# Side-chain swaps in a minibinder for a DUF3990 domain-containing protein

Target, a DUF3990 domain-containing protein from Eubacteriales: METVIYYGGYKIVKHPNIIVGKNIKDFGYGFYCTRIKEQAEKLVNKYKTPVINSYALTDISDLNVKVFEKYDKEWLDFVVHCRSGGEHDYDIVEGFMCDDTILDNLEDYINGHIDKTRFLEMMKLKWSNKQISFHTVKALKRLKFIECEKIKK

Starting binder: QVYEEIEVSPSAREKLLKFGQEALEEEGDPDEKVVDVRVYKGEDGYMAAFYYRDKNGNLKKIYIPFVYEELLQ

The two are predicted to dock like this:
Amino acid sequence: METVIYYGGYKIVKHPNIIVGKNIKDFGYGFYCTRIKEQAEKLVNKYKTPVINSYALTDISDLNVKVFEKYDKEWLDFVVHCRSGGEHDYDIVEGFMCDDTILDNLEDYINGHIDKTRFLEMMKLKWSNKQISFHTVKALKRLKFIECEKIKK
Amino acid sequence: QVYEEIEVSPSAREKLLKFGQEALEEEGDPDEKVVDVRVYKGEDGYMAAFYYRDKNGNLKKIYIPFVYEELLQ
């Protein structure tokens, strides 16, 4: 059975793209998706025309993939690197996302108000959903559009 | 990777401007408008630079990597 990937937006997105130079996210510039439809549904509540796009994820075994299983030093260092404009060579990254609360803590860490140990302790009390991000055209070609669903308000 | 600017047909330019505007609207304020596009060719594909005006009138730029196929016909 093919793995289904979801993107929540305000319109149909048959052809995903990567936009560089405007909105850098946790793992850098990329196309950010979720494996969990409910997560996409929550994210689109803010839109006037909420749309859930669904894609089949084809074979990625030849791609450079990074998976973070935890909120740990490796994840934290990577997120700080990427949000500071640092680059990486992964085609796909999967790991926990920063919500508004986590971003506040991350800002405090970056500004020196809390140290790494304290930040990681705070993350033990937080739960966030994983995101999966696509960072190259090669990776985007592994997303095959299935359908979109308009969410009625 | 080394990118070199290429010329595109008026038809391809029109498609690219629409594509860039749609992409910009997903990532930002819908009042921001794409005003120009330049296309670059590299070894692994293409890169489009989209120039847009933000809400304060300042000229800004984004890049979108793509394959040649649909957008340059």
């Amino acid at each position: 059975m093919e793995t289904v990937i979801y993107y929540g937006g305000y319109k149909i997105v048959k052809h995903p793209n990567i936009i560089v130079g405007k909105n850098i996210k946790d793992f850098g510039y990329g196309f950010y998706c979720t494996r969990i439809k409910e997560q996409a549904e929550k994210l689109v509540n803010k839109y006037k025309t909420p749309v859930i796009n669904s894609y089949a994820l084809t074979d990625i075994s030849d791609l450079n993939v990074k998976v973070f299983e935890k909120y740990d030093k490796e994840w934290l260092d990577f997120v700080v690197h990427c949000r500071s404009g640092g680059e990486h060579d992964y085609d796909i990254v999967e790991g926990f996302m920063c919500d508004d609360t986590i971003l506040d803590n991350l800002e405090d860490y970056i500004n020196g108000h809390i140290d790494k140990t304290r930040f990681l302790e705070m993350m033990k009390l937080k739960w966030s959903n994983k995101q999966i991000s696509f960072h190259t055209v090669k990776a985007l070609k592994r997303l095959k559009f299935i359908e979109c669903e308009k969410i009625k308000k | 990777q080394v990118y070199e600017e290429i010329e595109v047909s008026p038809s391809a330019r029109e498609k690219l401007l629409k594509f860039g505007q749609e992409a910009l609207e997903e990532e930002g304020d819908p009042d921001e408008k794409v005003v120009d596009v330049r296309v670059y060719k590299g070894e692994d594909g293409y890169m489009a630079a989209f120039y847009y005006r933000d809400k304060n009138g300042n000229l800004k730029k984004i890049y979108i990597p793509f394959v040649y196929e649909e957008l340059l016909q």

Every effect described rests on how a prediction model rates the interface, so structures and outcomes alike are computed, not measured.

1. What happens when the binder takes the swaps p.Phe19His and p.Glu27Ile? The modelled interface deteriorates, and the starting sequence remains the working design. Both sit in the binder's first helix, where position 19 only grazes target Asn17 either way. Ile27 keeps the glutamate's packing on target Ile19 and Lys22 and its backbone hydrogen bond to Asn23, but cannot make the side-chain bond to Asn23. That loss may matter, as may binder Ile64 slipping off target Ile19.

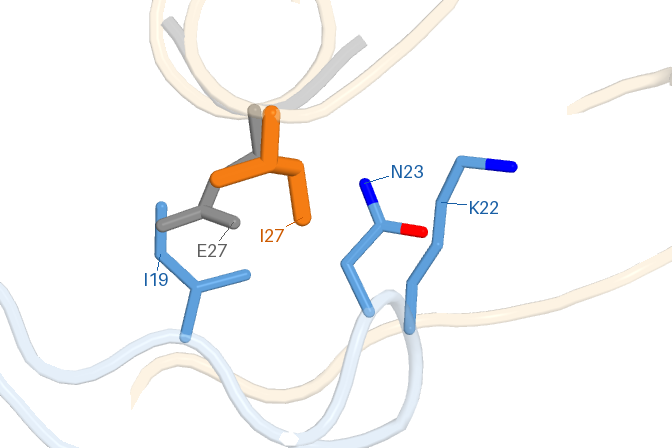
Swap p.Glu27Ile beside target Ile19, Lys22 and Asn23, with the old side chain gray, the new one orange and target residues blue. Each close-up shows one of several predicted models, with close polar atoms joined by dashes; the text counts only contacts that most of the models share.

2. How do p.Ser11Ala and p.Phe19Leu fare? They score level with the working design and are not kept. Helix position 11 has no steady contact before or after, and Leu19 brushes target Asn17 as phenylalanine does, so little changes at the interface.

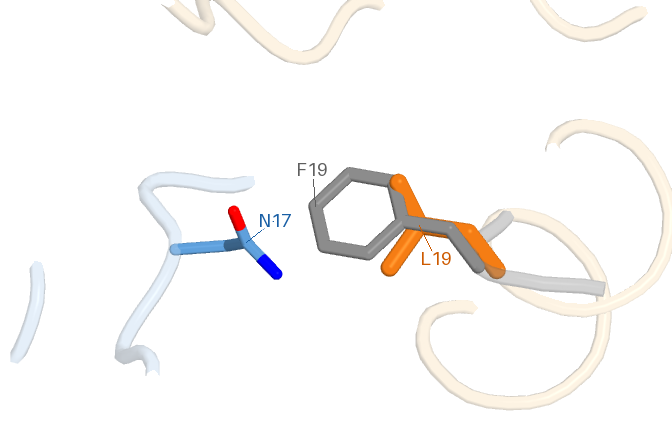
Swap p.Phe19Leu near target Asn17.

3. What follows from p.Glu27Leu with p.Ile62Leu? The pair scores below the working design. Leu27 rests against target Lys22 and Asn23, but gives up Ile19 and the side-chain hydrogen bond, which is the likelier cost. On the binder's third strand, Leu62 preserves the contact with target Ile19. A new bond from binder Tyr68 to the backbone of target Pro16 does not compensate.

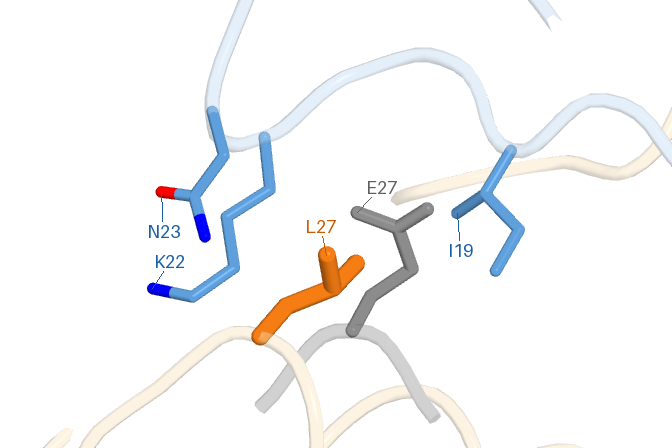
Swap p.Glu27Leu with target Ile19, Lys22 and Asn23.

4. What do p.Leu24Ala and p.Glu25Asp do in the helix? The modelled interface deteriorates sharply. Leu24 lies against target Lys22, whose long hydrocarbon stem suits a nonpolar neighbour, whereas Ala24 makes only a backbone hydrogen bond to it. Asp25 loses a faint touch on target Tyr10. Binder Tyr52 and Ile62 gain contacts with target Lys22 and Val20 respectively, but the missing leucine probably counts for more.

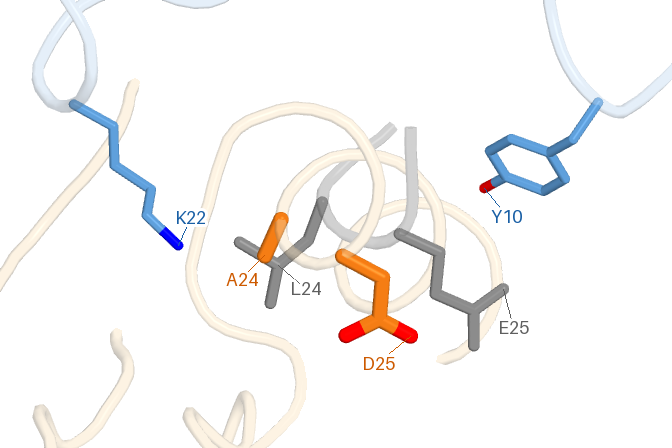
Swaps p.Leu24Ala and p.Glu25Asp with target Tyr10 and Lys22.

5. Where do p.Glu26Ala and p.Ile62Val leave the design? The modelled interface holds about steady, and neither is adopted. Helix position 26 trades packing on target Tyr10 for a backbone hydrogen bond to it. Val62 still meets target Ile19 and adds Lys22. Either both smaller side chains are tolerated or their effects cancel.

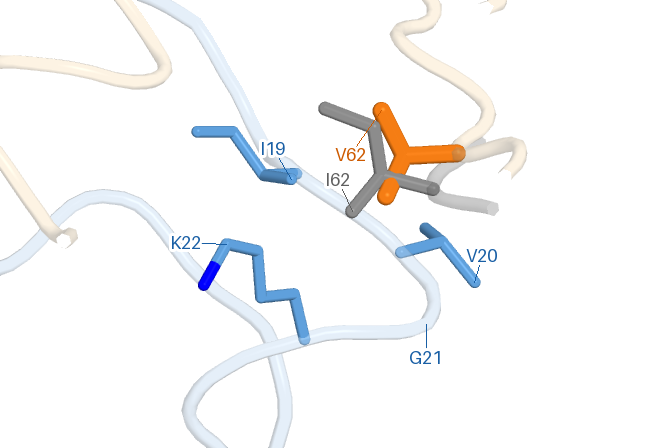
Swap p.Ile62Val with target Ile19, Val20, Gly21 and Lys22.

6. What comes of p.Gly28Glu and p.Ile64Phe? This step scores far below the working design. Loop position 28 exchanges light touches on target Lys22 and Asn23 for one on Tyr47. On the third strand, Phe64 meets target Asn17 and Ile19 as isoleucine does, and binder Tyr68 bonds to the backbone of target Pro16. However, binder Glu27 loses target Ile19 and its backbone bond to Asn23. Removing a flexible glycine or adding a bulky ring could have dislodged it.

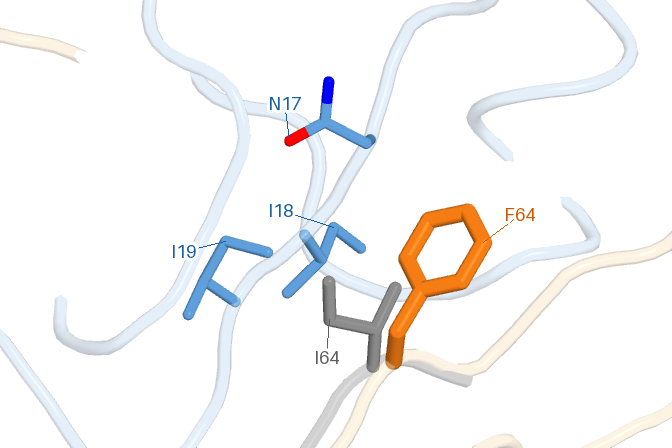
Swap p.Ile64Phe with target Asn17, Ile18 and Ile19.

7. How does the binder respond to p.Glu26Leu and p.Glu27Gln? Its modelled interface deteriorates. Leu26 stays on target Tyr10, while Gln27, though polar and similar in size to glutamate, loses target Lys22 and the side-chain bond to Asn23. Negative charge may therefore matter beside that lysine. Binder Phe19, Glu25 and Val67 pick up contacts with target His15, Lys11 and Val137 respectively, without making up the deficit.

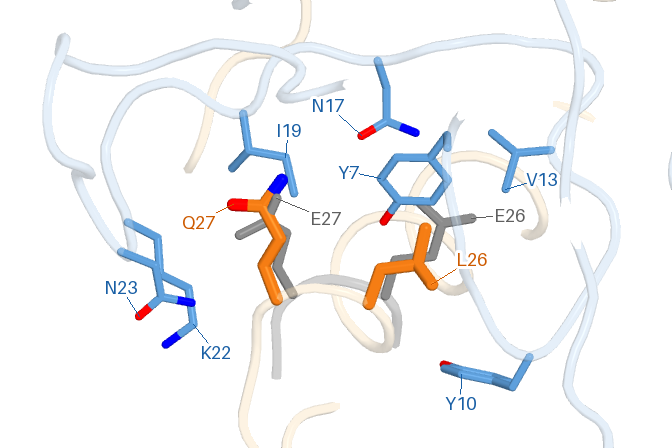
Swaps p.Glu26Leu and p.Glu27Gln near target Tyr10, Ile19, Lys22 and Asn23.

8. What about p.Glu27Leu paired with p.Glu70Ala? The variant scores below the working design. Loop position 70 loses only a marginal touch on target His15. Leu27 now packs on target Ile19, Lys22 and Asn23, which suggests that nonpolar contact cannot replace the glutamate's charge and side-chain hydrogen bond.

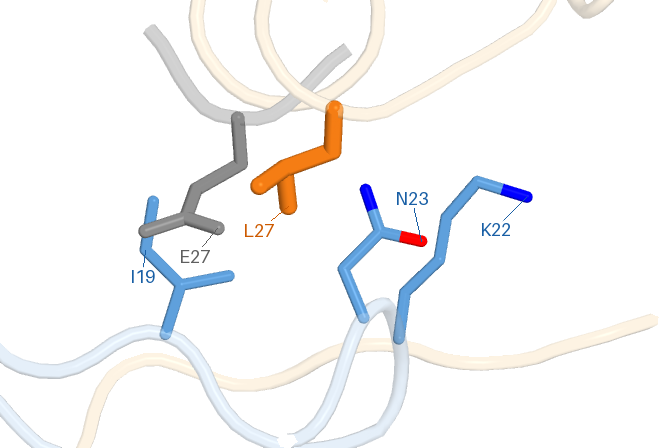
Swap p.Glu27Leu among target Ile19, Lys22 and Asn23.

9. What is the effect of p.Glu27Tyr and p.Ile64Tyr? The result falls far below the working design. The binder cannot be placed reliably, so its new contacts are unknown. Both original residues lean on target Ile19, and large rings may crowd that spot.

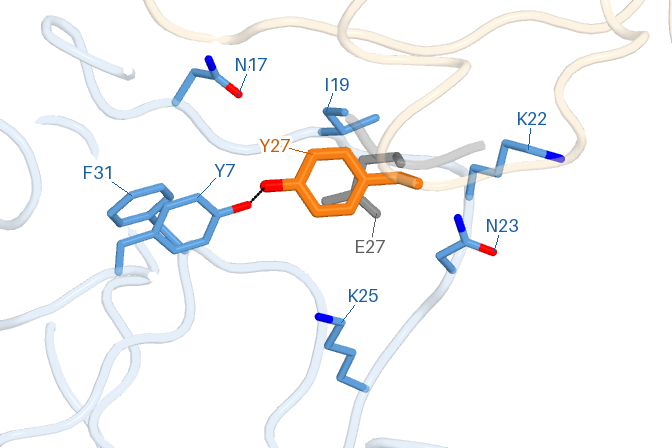
Swap p.Glu27Tyr near target Ile19, Lys22 and Asn23.

10. How do p.Glu22Trp and p.Lys61Ser compare with the working design? They score below it. In the helix, Trp22 turns faint touches on target Tyr10 and Lys11 into packing and also reaches Asn17. Strand position 61 skims target Gly21 either way. These contacts do not explain the decline, though an acid may suit target Lys11 better than a ring does.

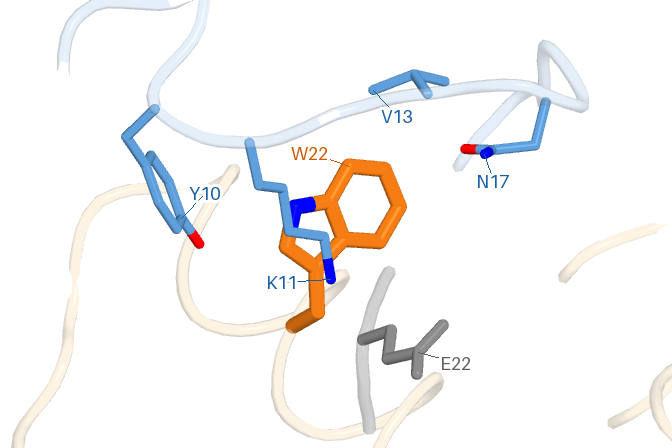
Swap p.Glu22Trp with target Tyr10, Lys11, Val13 and Asn17.

11. What results from p.Ile62Tyr and p.Ile64Phe? The modelled interface deteriorates severely, with no dependable placement of the binder. Both isoleucines pack on target Ile19 from the same face of the strand, where there may be too little room for a pair of rings.

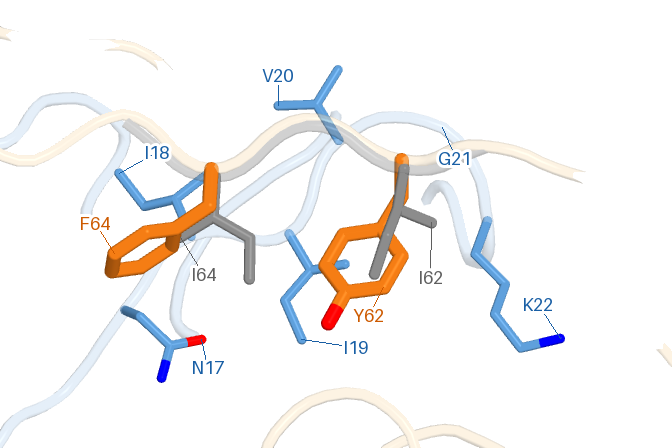
Swaps p.Ile62Tyr and p.Ile64Phe, laid onto the earlier design's pose, near target Asn17, Ile19 and Lys22.

12. What happens with p.Ile62Phe and p.Phe66Trp? The modelled interface improves, and this becomes the working design. Phe62 retains the contact with target Ile19. In the loop after the strand, Phe66 only grazes target Val137, but the broader Trp66 lies across Val137, Leu140 and Lys141 on a target helix. Binder Tyr52 also gains target Lys22, and binder Pro65 gains target Val20. Covering that largely nonpolar helix patch plausibly helps, though neither swap is tested alone.

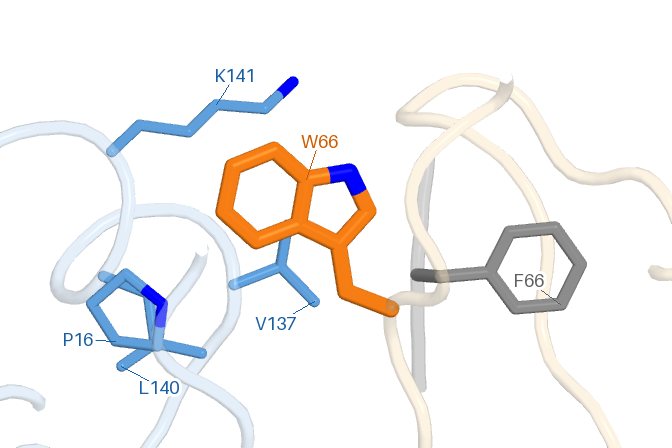
Swap p.Phe66Trp with target Pro16, Val137, Leu140 and Lys141.

13. Where do p.Glu27Tyr and p.Trp66Asn lead? They land far below the working design. Tyr27 packs on target Ile19, Lys22 and Asn23 and bonds to the Lys22 backbone, but loses the hydrogen bonds to Asn23. Small, polar Asn66 keeps target Val137 and bonds to the Pro16 backbone, leaving Leu140 and Lys141. Binder Asp44 also loses its backbone bond to target Lys141, and binder Pro65 shifts from target Val20 to Val137. Either swap could be responsible.

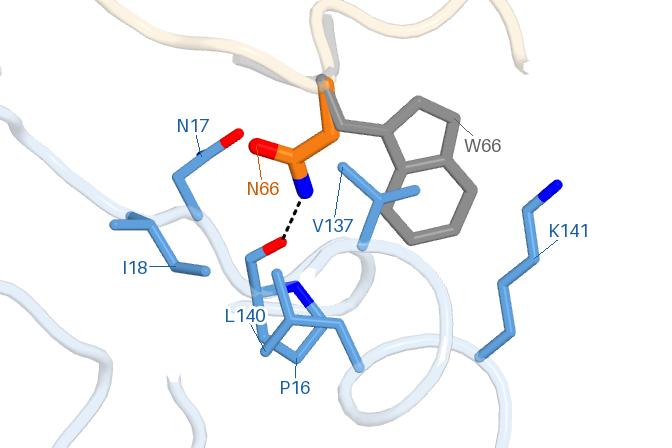
Swap p.Trp66Asn near target Pro16, Val137, Leu140 and Lys141.

14. What do p.Phe62Met and p.Trp66Phe bring? The modelled interface deteriorates greatly. Met62 touches target Ile19 and Lys22, while Phe66 reaches target Val137 and Lys141 but falls short of Leu140. Binder Phe19 gains packing on target Asn17, and binder Glu70 a bond to target His15. The drop fits a need for tryptophan's larger ring, although methionine may share the blame.

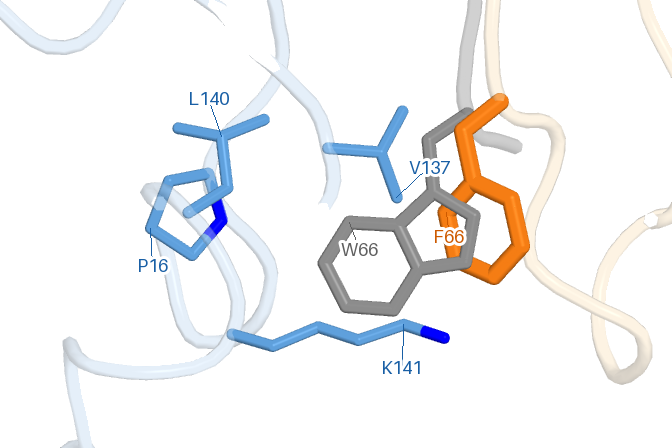
Swap p.Trp66Phe with target Pro16, Val137, Leu140 and Lys141.

15. How do p.Pro65Leu and p.Val67Ile turn out? They score above the working design and are both carried forward. At the end of the third strand, Leu65 keeps proline's packing on target Ile18 and Val20 and adds a backbone-to-backbone hydrogen bond with Ile18. Proline lacks a backbone NH, so replacing it probably extends the pairing between binder and target strands. Loop position 67 has no steady contact either way, and binder Ala23 loses target Ile19.

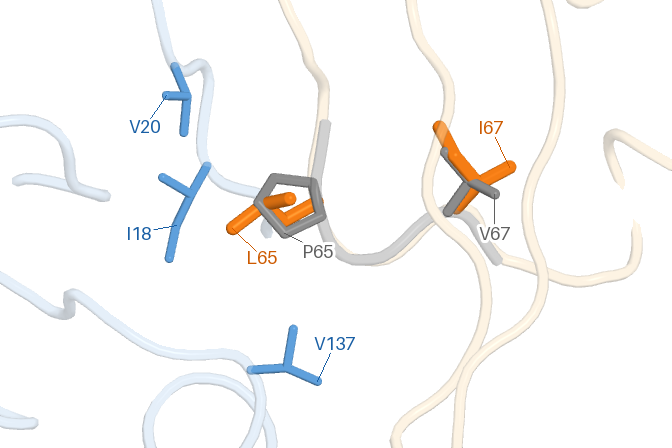
Swaps p.Pro65Leu and p.Val67Ile with target Ile18, Val20 and Val137.

16. What is the outcome of p.Asp44Gly and p.Leu65Ala? The pair scores far below the working design and is dropped. Loop residue Asp44 packs on target Val137 and makes a backbone bond to Lys141, whereas Gly44 merely brushes Lys141. Ala65 keeps the backbone bond with target Ile18 but is too short to pack on Ile18 and Val20. Binder Trp66 gains a backbone bond to target Asn17, and binder Ile64 leaves target Ile19. Lost packing at either swapped position could explain the fall.

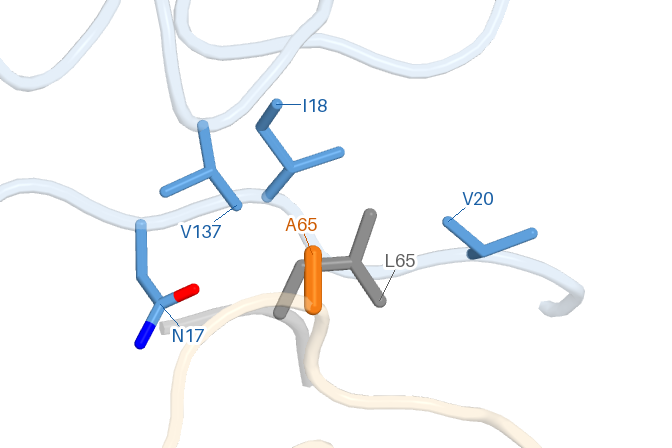
Swap p.Leu65Ala with target Asn17, Ile18, Val20 and Val137.

The best design comes from step 15 and carries p.Ile62Phe, p.Pro65Leu, p.Phe66Trp and p.Val67Ile. It scores far above the start, and its interface is predicted with confidence.

Final binder: QVYEEIEVSPSAREKLLKFGQEALEEEGDPDEKVVDVRVYKGEDGYMAAFYYRDKNGNLKKFYILWIYEELLQ

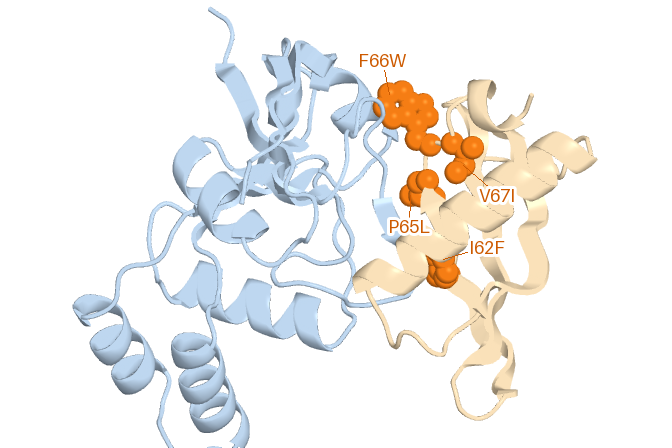
The final complex, with the target pale blue, the binder pale orange and side chains that differ from the start as orange spheres.

For this target, the predictions favor a binder strand that pairs with the target's strand, through backbone bonds from binder Tyr63 to target Val20 and binder Leu65 to target Ile18. They favor a sizeable nonpolar residue with a free backbone NH at 65, and isoleucine at 64 against target Asn17 and Ile19. Binder position 66 does best with tryptophan spanning target Val137, Leu140 and Lys141, supported by binder Asp44. Around target Lys22, the preferred binder residues are Leu24 and Tyr52 for packing, Glu32 for a salt bridge, and Glu27 for hydrogen bonds to neighbouring Asn23. At the edge, binder Glu22 forms a salt bridge with target Lys11, and binder Glu26 and Tyr68 rest on target Tyr10 and His15 respectively.

The predictions argue against replacing binder Glu27, placing a ring at 64, or shrinking 24, 44, 65 or 66. Since every swap comes with a partner, these preferences are inferred from pairs.